Minibinder variants against a Bacteroidota histidine kinase

The target was a histidine kinase from Bacteroidota, possibly a single domain of it.

Target sequence: MFNNYDFSGKKILIAEDERTNYLFLEALLKRTNAELIWAETGKSALEAVQKDASIDLILMDIKMPEMNGYEATHEIKKLRPNLPIIAQTAYALAGEKEKILGAGCDDYLSKPIMGKVLLEKIDHYINKK

Starting minibinder sequence: MNIEDLTEEDLIEIIVILEEDVEAGDIKAIKLYVKYWERLKELDPNIFEVFLRFYEELKKLLQ

Predicted complex (target, then binder):
């Protein structure tokens, strides 16, 4: 019972360029009943936010081609300063945490992403209004 | 149900379902988790780097 998060009526934008990584996130979130939007680039993530004011939270992969996650976060926060953005990062290198938070991300997750940690972080931010 | 018949999507769903029991230390779940991960690696070698560290730790537990 403690593992059943309910995000019904919530819309989560997943900015992730790798199909298989998206499929893992989709599988982890499928039981929550959240509506999922997949953006394969930072540009398409920004466009999705511009077109849909109902997005409740973003999972943002920092390392994407074209417009990277830092650039996308910066532009999204200009439009929606209070929209929670959780960064996904492959490496917790020195200084990268400061860059992630400095770009406007509200939190981060280190890859590999653990389902329990992912769900707990989303729950913390998505229901905090 | 033969593991060789499972698609990449099927394997990912099974792996996700097993995570709770794996985190609880269920050895049978850990063995299945490693087995399905190895099959997934065969189908998608590039996924390897994203999840390498956790998978390798579990393999050590089985040895």
């Amino acid at each position: 019972m403690f593992n059943n998060y309910d995000f019904s009526g919530k819309k989560i934008l997943i900015a992730e360029d790798e199909r298989t990584n998206y499929l893992f996130l989709e599988a982890l979130l499928k039981r929550t009943n959240a509506e999922l939007i997949w953006a394969e680039t930072g540009k398409s993530a920004l466009e999705a936010v511009q077109k849909d004011a109902s997005i409740d939270l973003i999972l943002m992969d920092i390392k994407m081609p074209e417009m990277n996650g830092y650039e996308a976060t910066h532009e999204i926060k200009k439009l929606r300063p209070n929209l929670p953005i959780i960064a996904q990062t492959a490496y917790a290198l020195a200084g990268e945490k400061e860059k992630i938070l400095g770009a406007g991300c509200d939190d981060y997750l280190s890859k590999p992403i653990m389902g329990k940690v992912l769900l707990e972080k989303i729950d913390h931010y998505i229901n905090k209004k | 149900m033969n593991i060789e018949d499972l698609t990449e999507e099927d394997l990912i769903e099974i792996i996700v379902i097993l995570e709770e029991d794996v985190e609880a230390g269920d050895i049978k779940a850990i063995k299945l988790y490693v087995k399905y991960w190895e099959r997934l690696k065969e189908l998608d070698p590039n996924i390897f780097e994203v999840f390498l560290r956790f998978y390798e730790e579990l393999k050590k537990l089985l040895q």

All structures and effects on binding described here came from computational prediction, not from laboratory measurement.

The first mutant carried p.Asp44Ser, in a binder loop, and the takeaway was that predicted binding held steady. The swap replaced an acidic side chain with a small neutral one. The binder could not be placed reliably on the target with either residue, and the starting design remained the current lead.

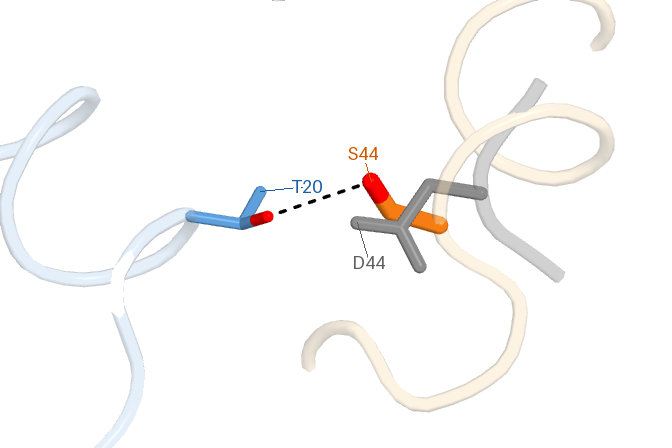
Binder swap p.Asp44Ser near target Thr20, with the old side chain in gray, the new one in orange and the target residue in blue. Throughout, dashed lines are the polar contacts of just the one model drawn; only those that persist from model to model count as bonds in the text.

In terms of binding the target, p.Ile12Ala in helix 1 was predicted to leave the binder inferior to the current lead. Alanine removed most of a branched hydrophobic side chain, but neither version had a dependable docking position, so no particular contact could be blamed. Ile12 was kept.

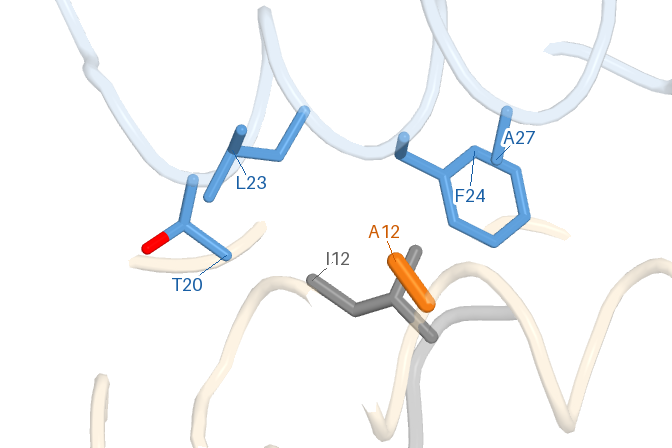
Binder swap p.Ile12Ala with target Thr20, Leu23, Phe24 and Ala27.

The double mutant p.Glu9Leu + p.Phe51Ile, in helices 1 and 3, was a computed loss for binding. It removed a negative charge at one site and an aromatic ring at the other. The complex was uncertain before and after, the effects of the swaps could not be separated, and both were dropped.

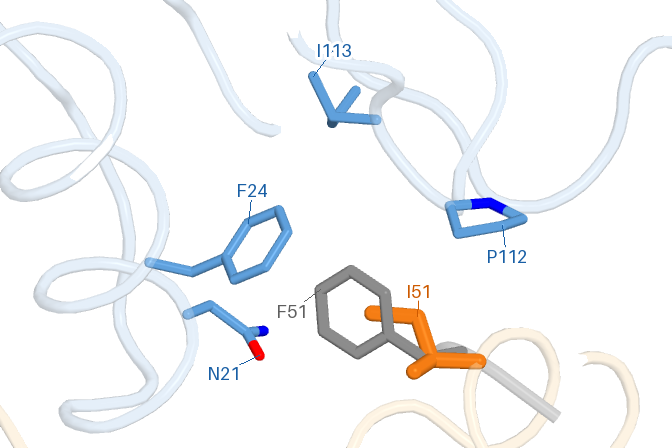
Binder swap p.Phe51Ile with target Asn21, Phe24, Pro112 and Ile113.

For p.Ile17Gln, the upshot was that modelled binding stayed about the same. Exchanging a hydrophobic side chain on helix 1 for a polar amide left the binder's placement unresolved, and the current lead did not change.

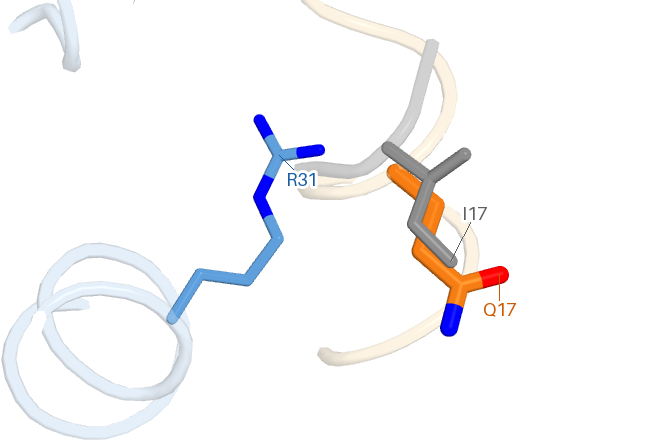
Binder swap p.Ile17Gln with target Arg31.

With p.Phe51Arg in helix 3, the binder was expected to be far superior to the current lead. A well-defined complex emerged, in which Arg51 lay against target Phe24 and hydrogen-bonded to the backbone of target Ile113. Arginine combines a long aliphatic stem with a tip that donates hydrogen bonds, so it probably anchored the helix in a way that neither phenylalanine nor isoleucine could. This mutant became the current lead.

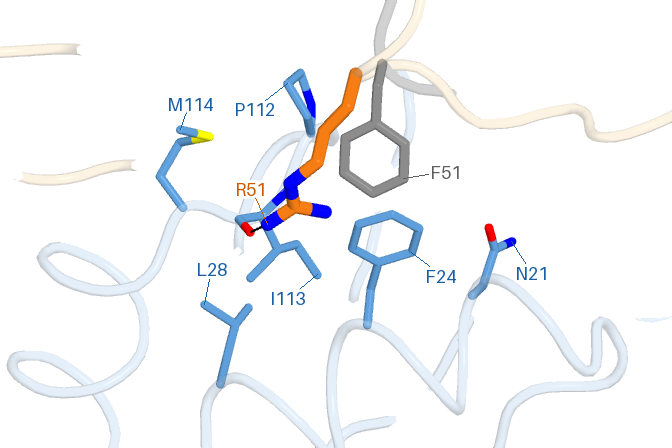
Binder swap p.Phe51Arg with target Asn21, Phe24, Leu28, Pro112, Ile113 and Met114.

The neighbouring swap p.Val50Ser came out as a predicted gain for binding. Binder Val50 had rested against Lys111 and Pro112 in a target loop, and serine touched the same residues. A small polar group may have suited a spot beside a lysine, although the contacts alone did not explain the gain. Ser50 was carried forward with Arg51.

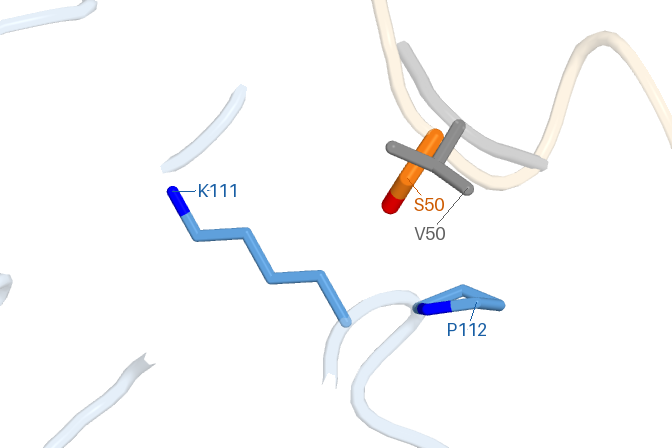
Binder swap p.Val50Ser with target Lys111 and Pro112.

The takeaway for p.Ile17Asp was that computed binding hardly moved. Binder Ile17 had made no consistent contact with the target, whereas aspartate touched target Met1 and formed a salt bridge with target Arg31. Salt bridges open to water often return little more than the cost of desolvating their charges, which may have been the case here. The swap was not retained.

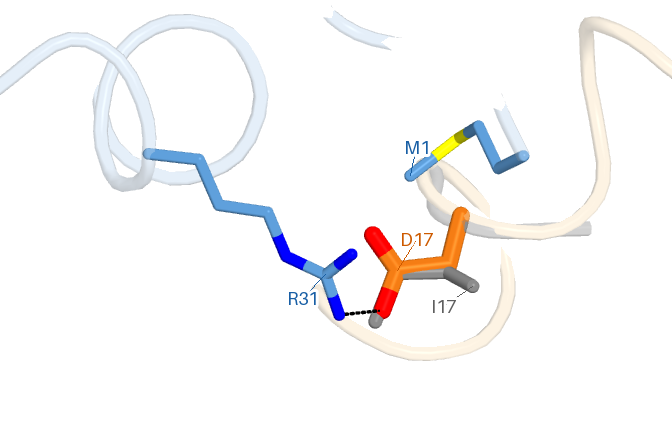
Binder swap p.Ile17Asp with target Met1 and Arg31.

As a binder, p.Glu13Trp + p.Arg51Leu was predicted to be far inferior to the current lead. In helix 1, Trp13 lay against target Ala27 and Lys30 but gave up the glutamate's salt bridge to that lysine. Binder Leu51 only grazed target Thr20, Asn21 and Phe24, without the hydrogen bond to Ile113. Other contacts shifted as well: binder Ser50 left target Pro112, while binder Glu19 gained a hydrogen bond to the backbone of target Gly115. Either lost polar interaction could have contributed, and neither swap was kept.

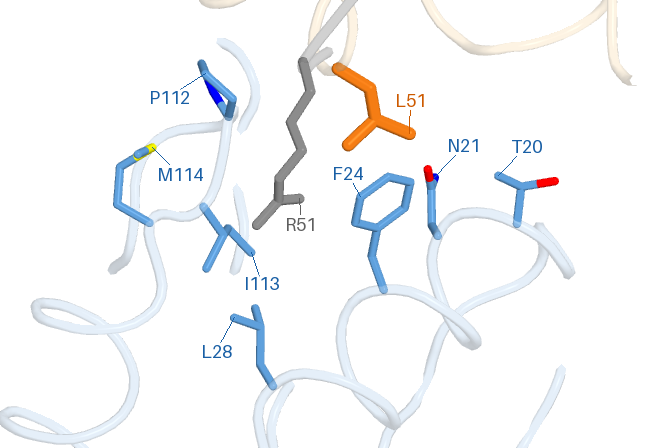
Binder swap p.Arg51Leu with target Thr20, Asn21, Phe24, Leu28, Pro112, Ile113 and Met114.

The mutant p.Ile12Thr amounted to a large loss for modelled binding. Like isoleucine, threonine sat against target Leu23 and Phe24, but it offered this hydrophobic patch less carbon surface and a hydroxyl that is costly to bury. Binder Glu9 also ended up near the like charge of target Glu26. Both effects plausibly hurt, and Ile12 stayed.

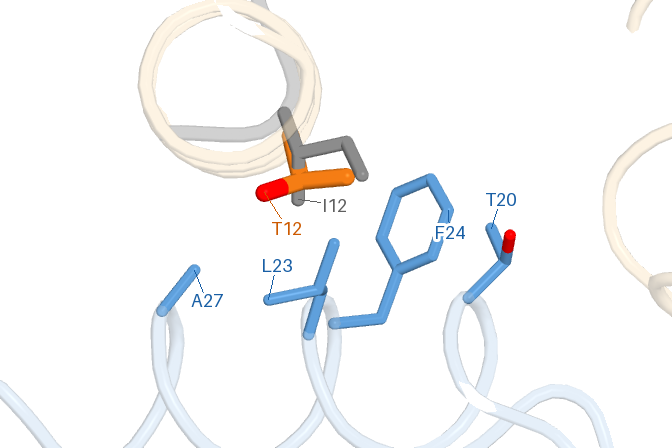
Binder swap p.Ile12Thr with target Thr20, Leu23, Phe24 and Ala27.

For the reversion p.Arg51Phe, the result was that predicted binding deteriorated sharply. The ring settled against target Asn21 and Pro112, giving up the arginine's contact with target Phe24 and its bond to the Ile113 backbone. Packing was also lost between binder Glu13 and target Lys30, and between binder Val16 and Glu49 and target Phe24. This suggested that Arg51, which was kept, helped to seat the binder well beyond its own site.

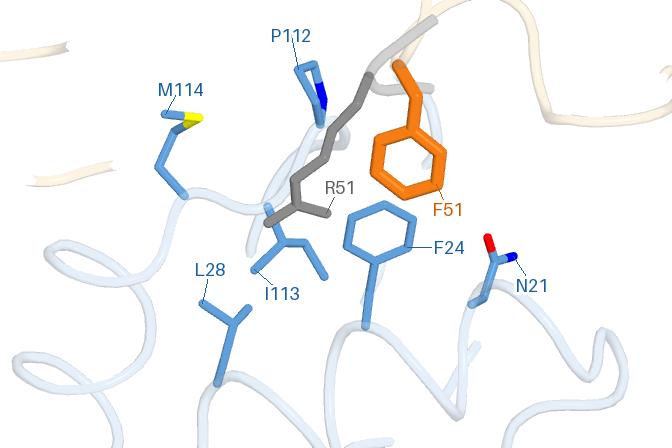
Binder swap p.Arg51Phe with target Asn21, Phe24, Leu28, Pro112, Ile113 and Met114.

In terms of expected binding, p.Val16Tyr put the binder far below the current lead. Val16, on helix 1, had nestled among target Phe24, Ala27 and Leu28, and with tyrosine there was no longer a trustworthy arrangement of the two proteins. The likely reason was that a hollow suited to valine had no room for a phenol ring. The swap was discarded.

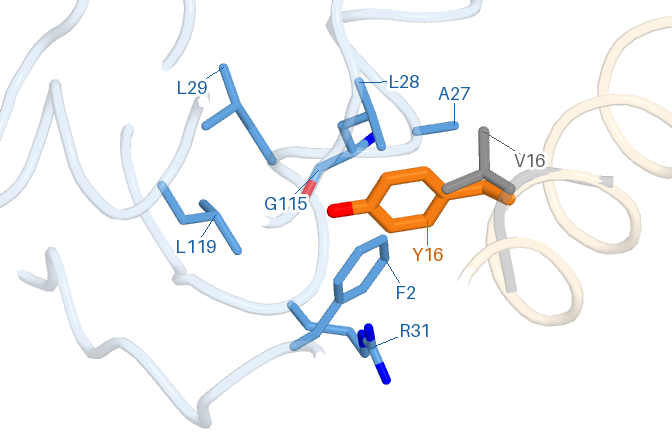
Binder swap p.Val16Tyr, laid onto the earlier design's pose, with target Phe2, Ala27, Leu28, Leu29, Arg31, Gly115 and Leu119.

Further along helix 1, p.Glu19Leu registered as a large predicted loss for binding. Binder Glu19 had leaned on target Met114, while leucine only brushed target Phe2, Leu28, Met114 and Gly115. Although these surroundings were largely hydrophobic, the branched side chain apparently fitted them poorly, and it had no polar tip to offer the nearby backbone. Glu19 was retained.

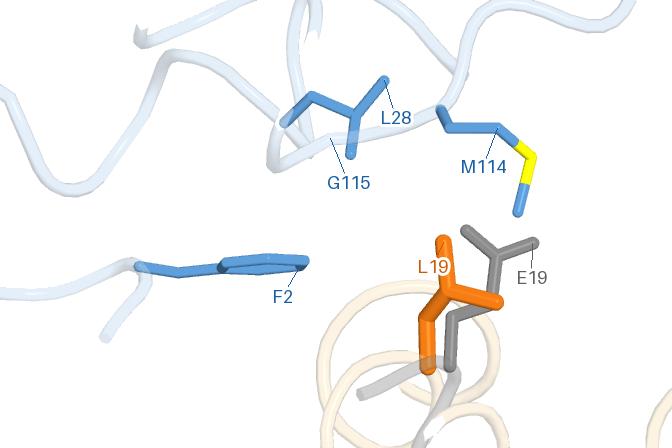
Binder swap p.Glu19Leu with target Phe2, Leu28, Met114 and Gly115.

The takeaway for p.Ile12Tyr was that computed binding fell steeply. Where isoleucine had fitted against target Leu23 and Phe24, tyrosine left the binder without a reliable position. Smaller residues had already fared worse here, and this result suggested that the site did not welcome a bulky aromatic one either. The current lead stood.

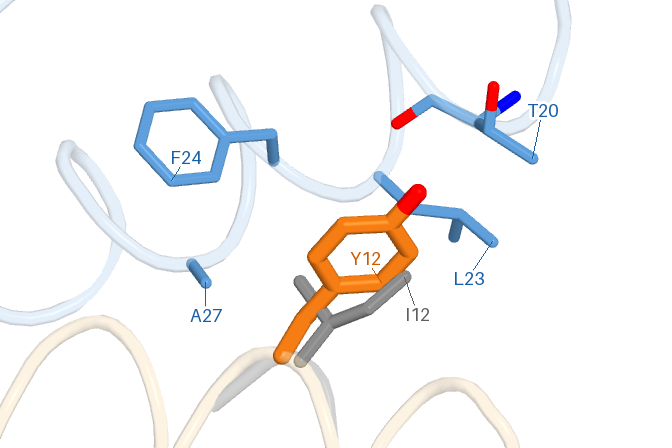
Binder swap p.Ile12Tyr with target Thr20, Leu23, Phe24 and Ala27.

With p.Glu19Met, the binder was modelled as inferior to the current lead. Methionine made only glancing contact with target Phe2 and Met114, and binder Glu13 no longer packed against target Lys30. The drop was smaller than with leucine, perhaps because an unbranched chain adapted more easily, but neither hydrophobic residue matched glutamate. The swap was dropped.

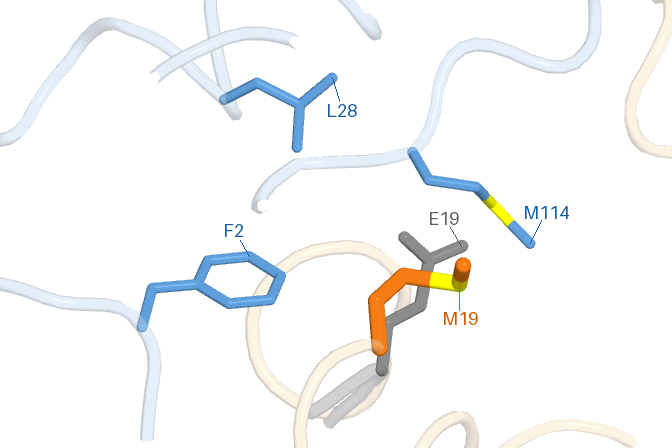
Binder swap p.Glu19Met with target Phe2, Leu28 and Met114.

The pair p.Ile17Asp + p.Trp37Phe was a non-event for predicted binding. Binder Asp17 again formed a salt bridge with target Arg31. In helix 2, Trp37 had pressed against target Phe24, which the smaller Phe37 scarcely reached, and binder Leu40 came into contact with that target ring. Binder Glu13 lost its packing against target Lys30. These changes may have balanced out, and the pair was not adopted.

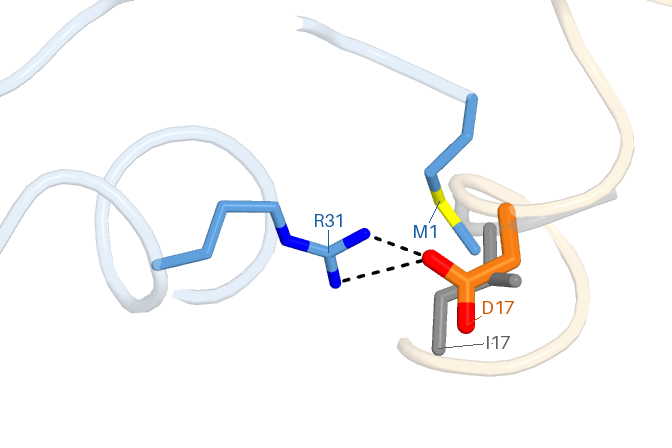
Binder swap p.Ile17Asp with target Met1 and Arg31.

For p.Ile12Leu, the upshot was that expected binding deteriorated greatly. Leucine still met target Leu23 and Phe24, although binder Glu9 lost touch with Leu23. So modest a change in contacts did not account for the size of the drop. Since leucine and isoleucine differ only in where they branch, the site presumably depended on shape as well as hydrophobicity. Ile12 stayed in place.

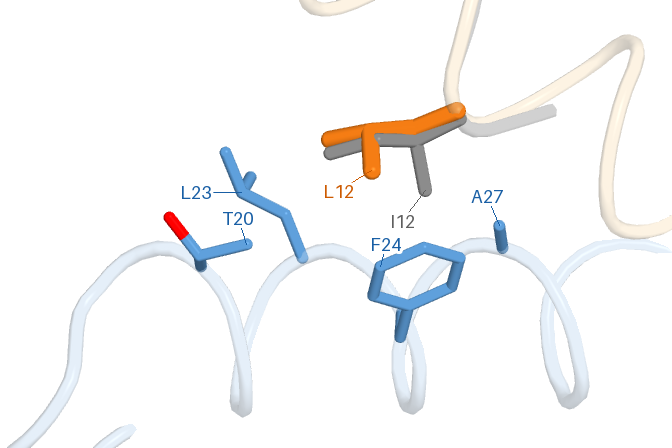
Binder swap p.Ile12Leu with target Thr20, Leu23, Phe24 and Ala27.

In terms of binding the target, p.Trp37Phe + p.Phe48Pro was predicted to make the binder superior to the current lead. In a binder loop, Phe48 had only skimmed target Asn21, whereas Pro48 sat against both Thr20 and Asn21. Binder Phe37 again eased off target Phe24 as binder Leu40 met it. Binder Glu8 reached target Leu23, and binder Glu19 hydrogen-bonded to the backbone of target Gly115, while binder Ile47 and Glu49 left target Thr20 and Phe24, respectively. Proline may have stiffened the loop in a useful shape, but it was never tried alone, so the credit belonged to the pair. Both swaps entered the current lead.

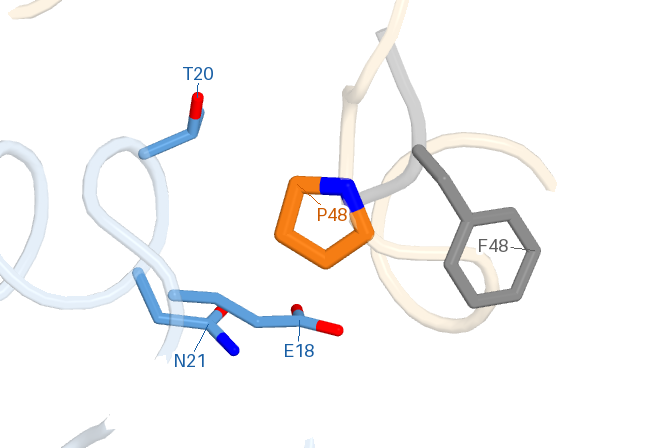
Binder swap p.Phe48Pro with target Glu18, Thr20 and Asn21.

The helix 1 mutant p.Ile12Lys + p.Glu20Val was a large computed loss for binding. Binder Ile12 had covered target Leu23 and Phe24, and binder Glu20 had touched target Met1, but after the swaps no dependable complex formed in the model. A charge on the hydrophobic patch was a plausible cause, given the other results at position 12, though Val20 could also have contributed. Neither swap was kept.

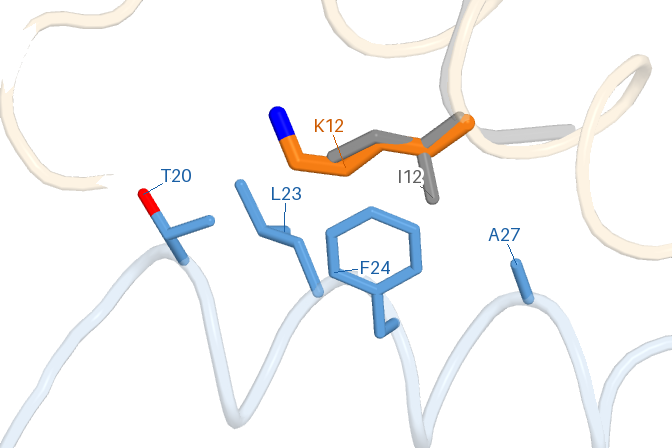
Binder swap p.Ile12Lys with target Thr20, Leu23, Phe24 and Ala27.

The best design overall carried p.Trp37Phe + p.Phe48Pro + p.Val50Ser + p.Phe51Arg. It had a confidently modelled interface and ranked far above the starting design in predicted binding.

Final minibinder sequence: MNIEDLTEEDLIEIIVILEEDVEAGDIKAIKLYVKYFERLKELDPNIPESRLRFYEELKKLLQ

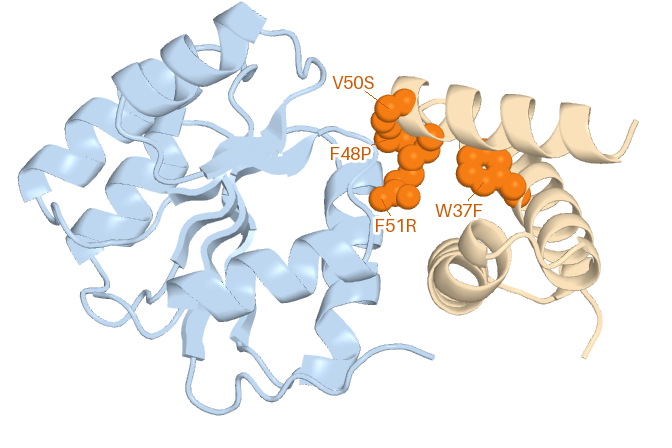
The whole final complex, with the target in pale blue, the binder in pale orange and the side chains that differ from the start as orange spheres.

Taken together, the predictions favored a binder that covered the target's helical patch of Leu23, Phe24, Ala27 and Leu28 with compact hydrophobic side chains. Isoleucine at binder position 12 outperformed every alternative tried, even leucine, and valine at position 16 did far better than tyrosine. Binder Ile15 and Leu40 added to the packing around target Phe24, although the Leu40 contact also appeared in poorer mutants and was no sign of improvement by itself.

Along the target loop from Lys111 to Met114, the predictions favored arginine at binder position 51, where it lay against target Phe24 and Pro112 and hydrogen-bonded to the Ile113 backbone, with a small polar serine at position 50. Glutamate was preferred at binder position 19, touching target Met114 and bonding to the Gly115 backbone. Binder Pro48, beside target Thr20 and Asn21, was favored in combination with binder Phe37. The final model also had salt bridges from binder Glu8 and Glu9 to target Arg19 and from binder Glu13 to target Lys30, and binder Glu23 and Phe54 rested on target Met114, but none of these was tested in isolation.

The changes to avoid, according to the predictions, were a smaller, more polar, bulkier or differently branched residue at binder position 12, a large ring at position 16, and hydrophobic replacements for Glu19 or Arg51. An added salt bridge from binder position 17 to target Arg31 was tolerated but brought no clear predicted benefit.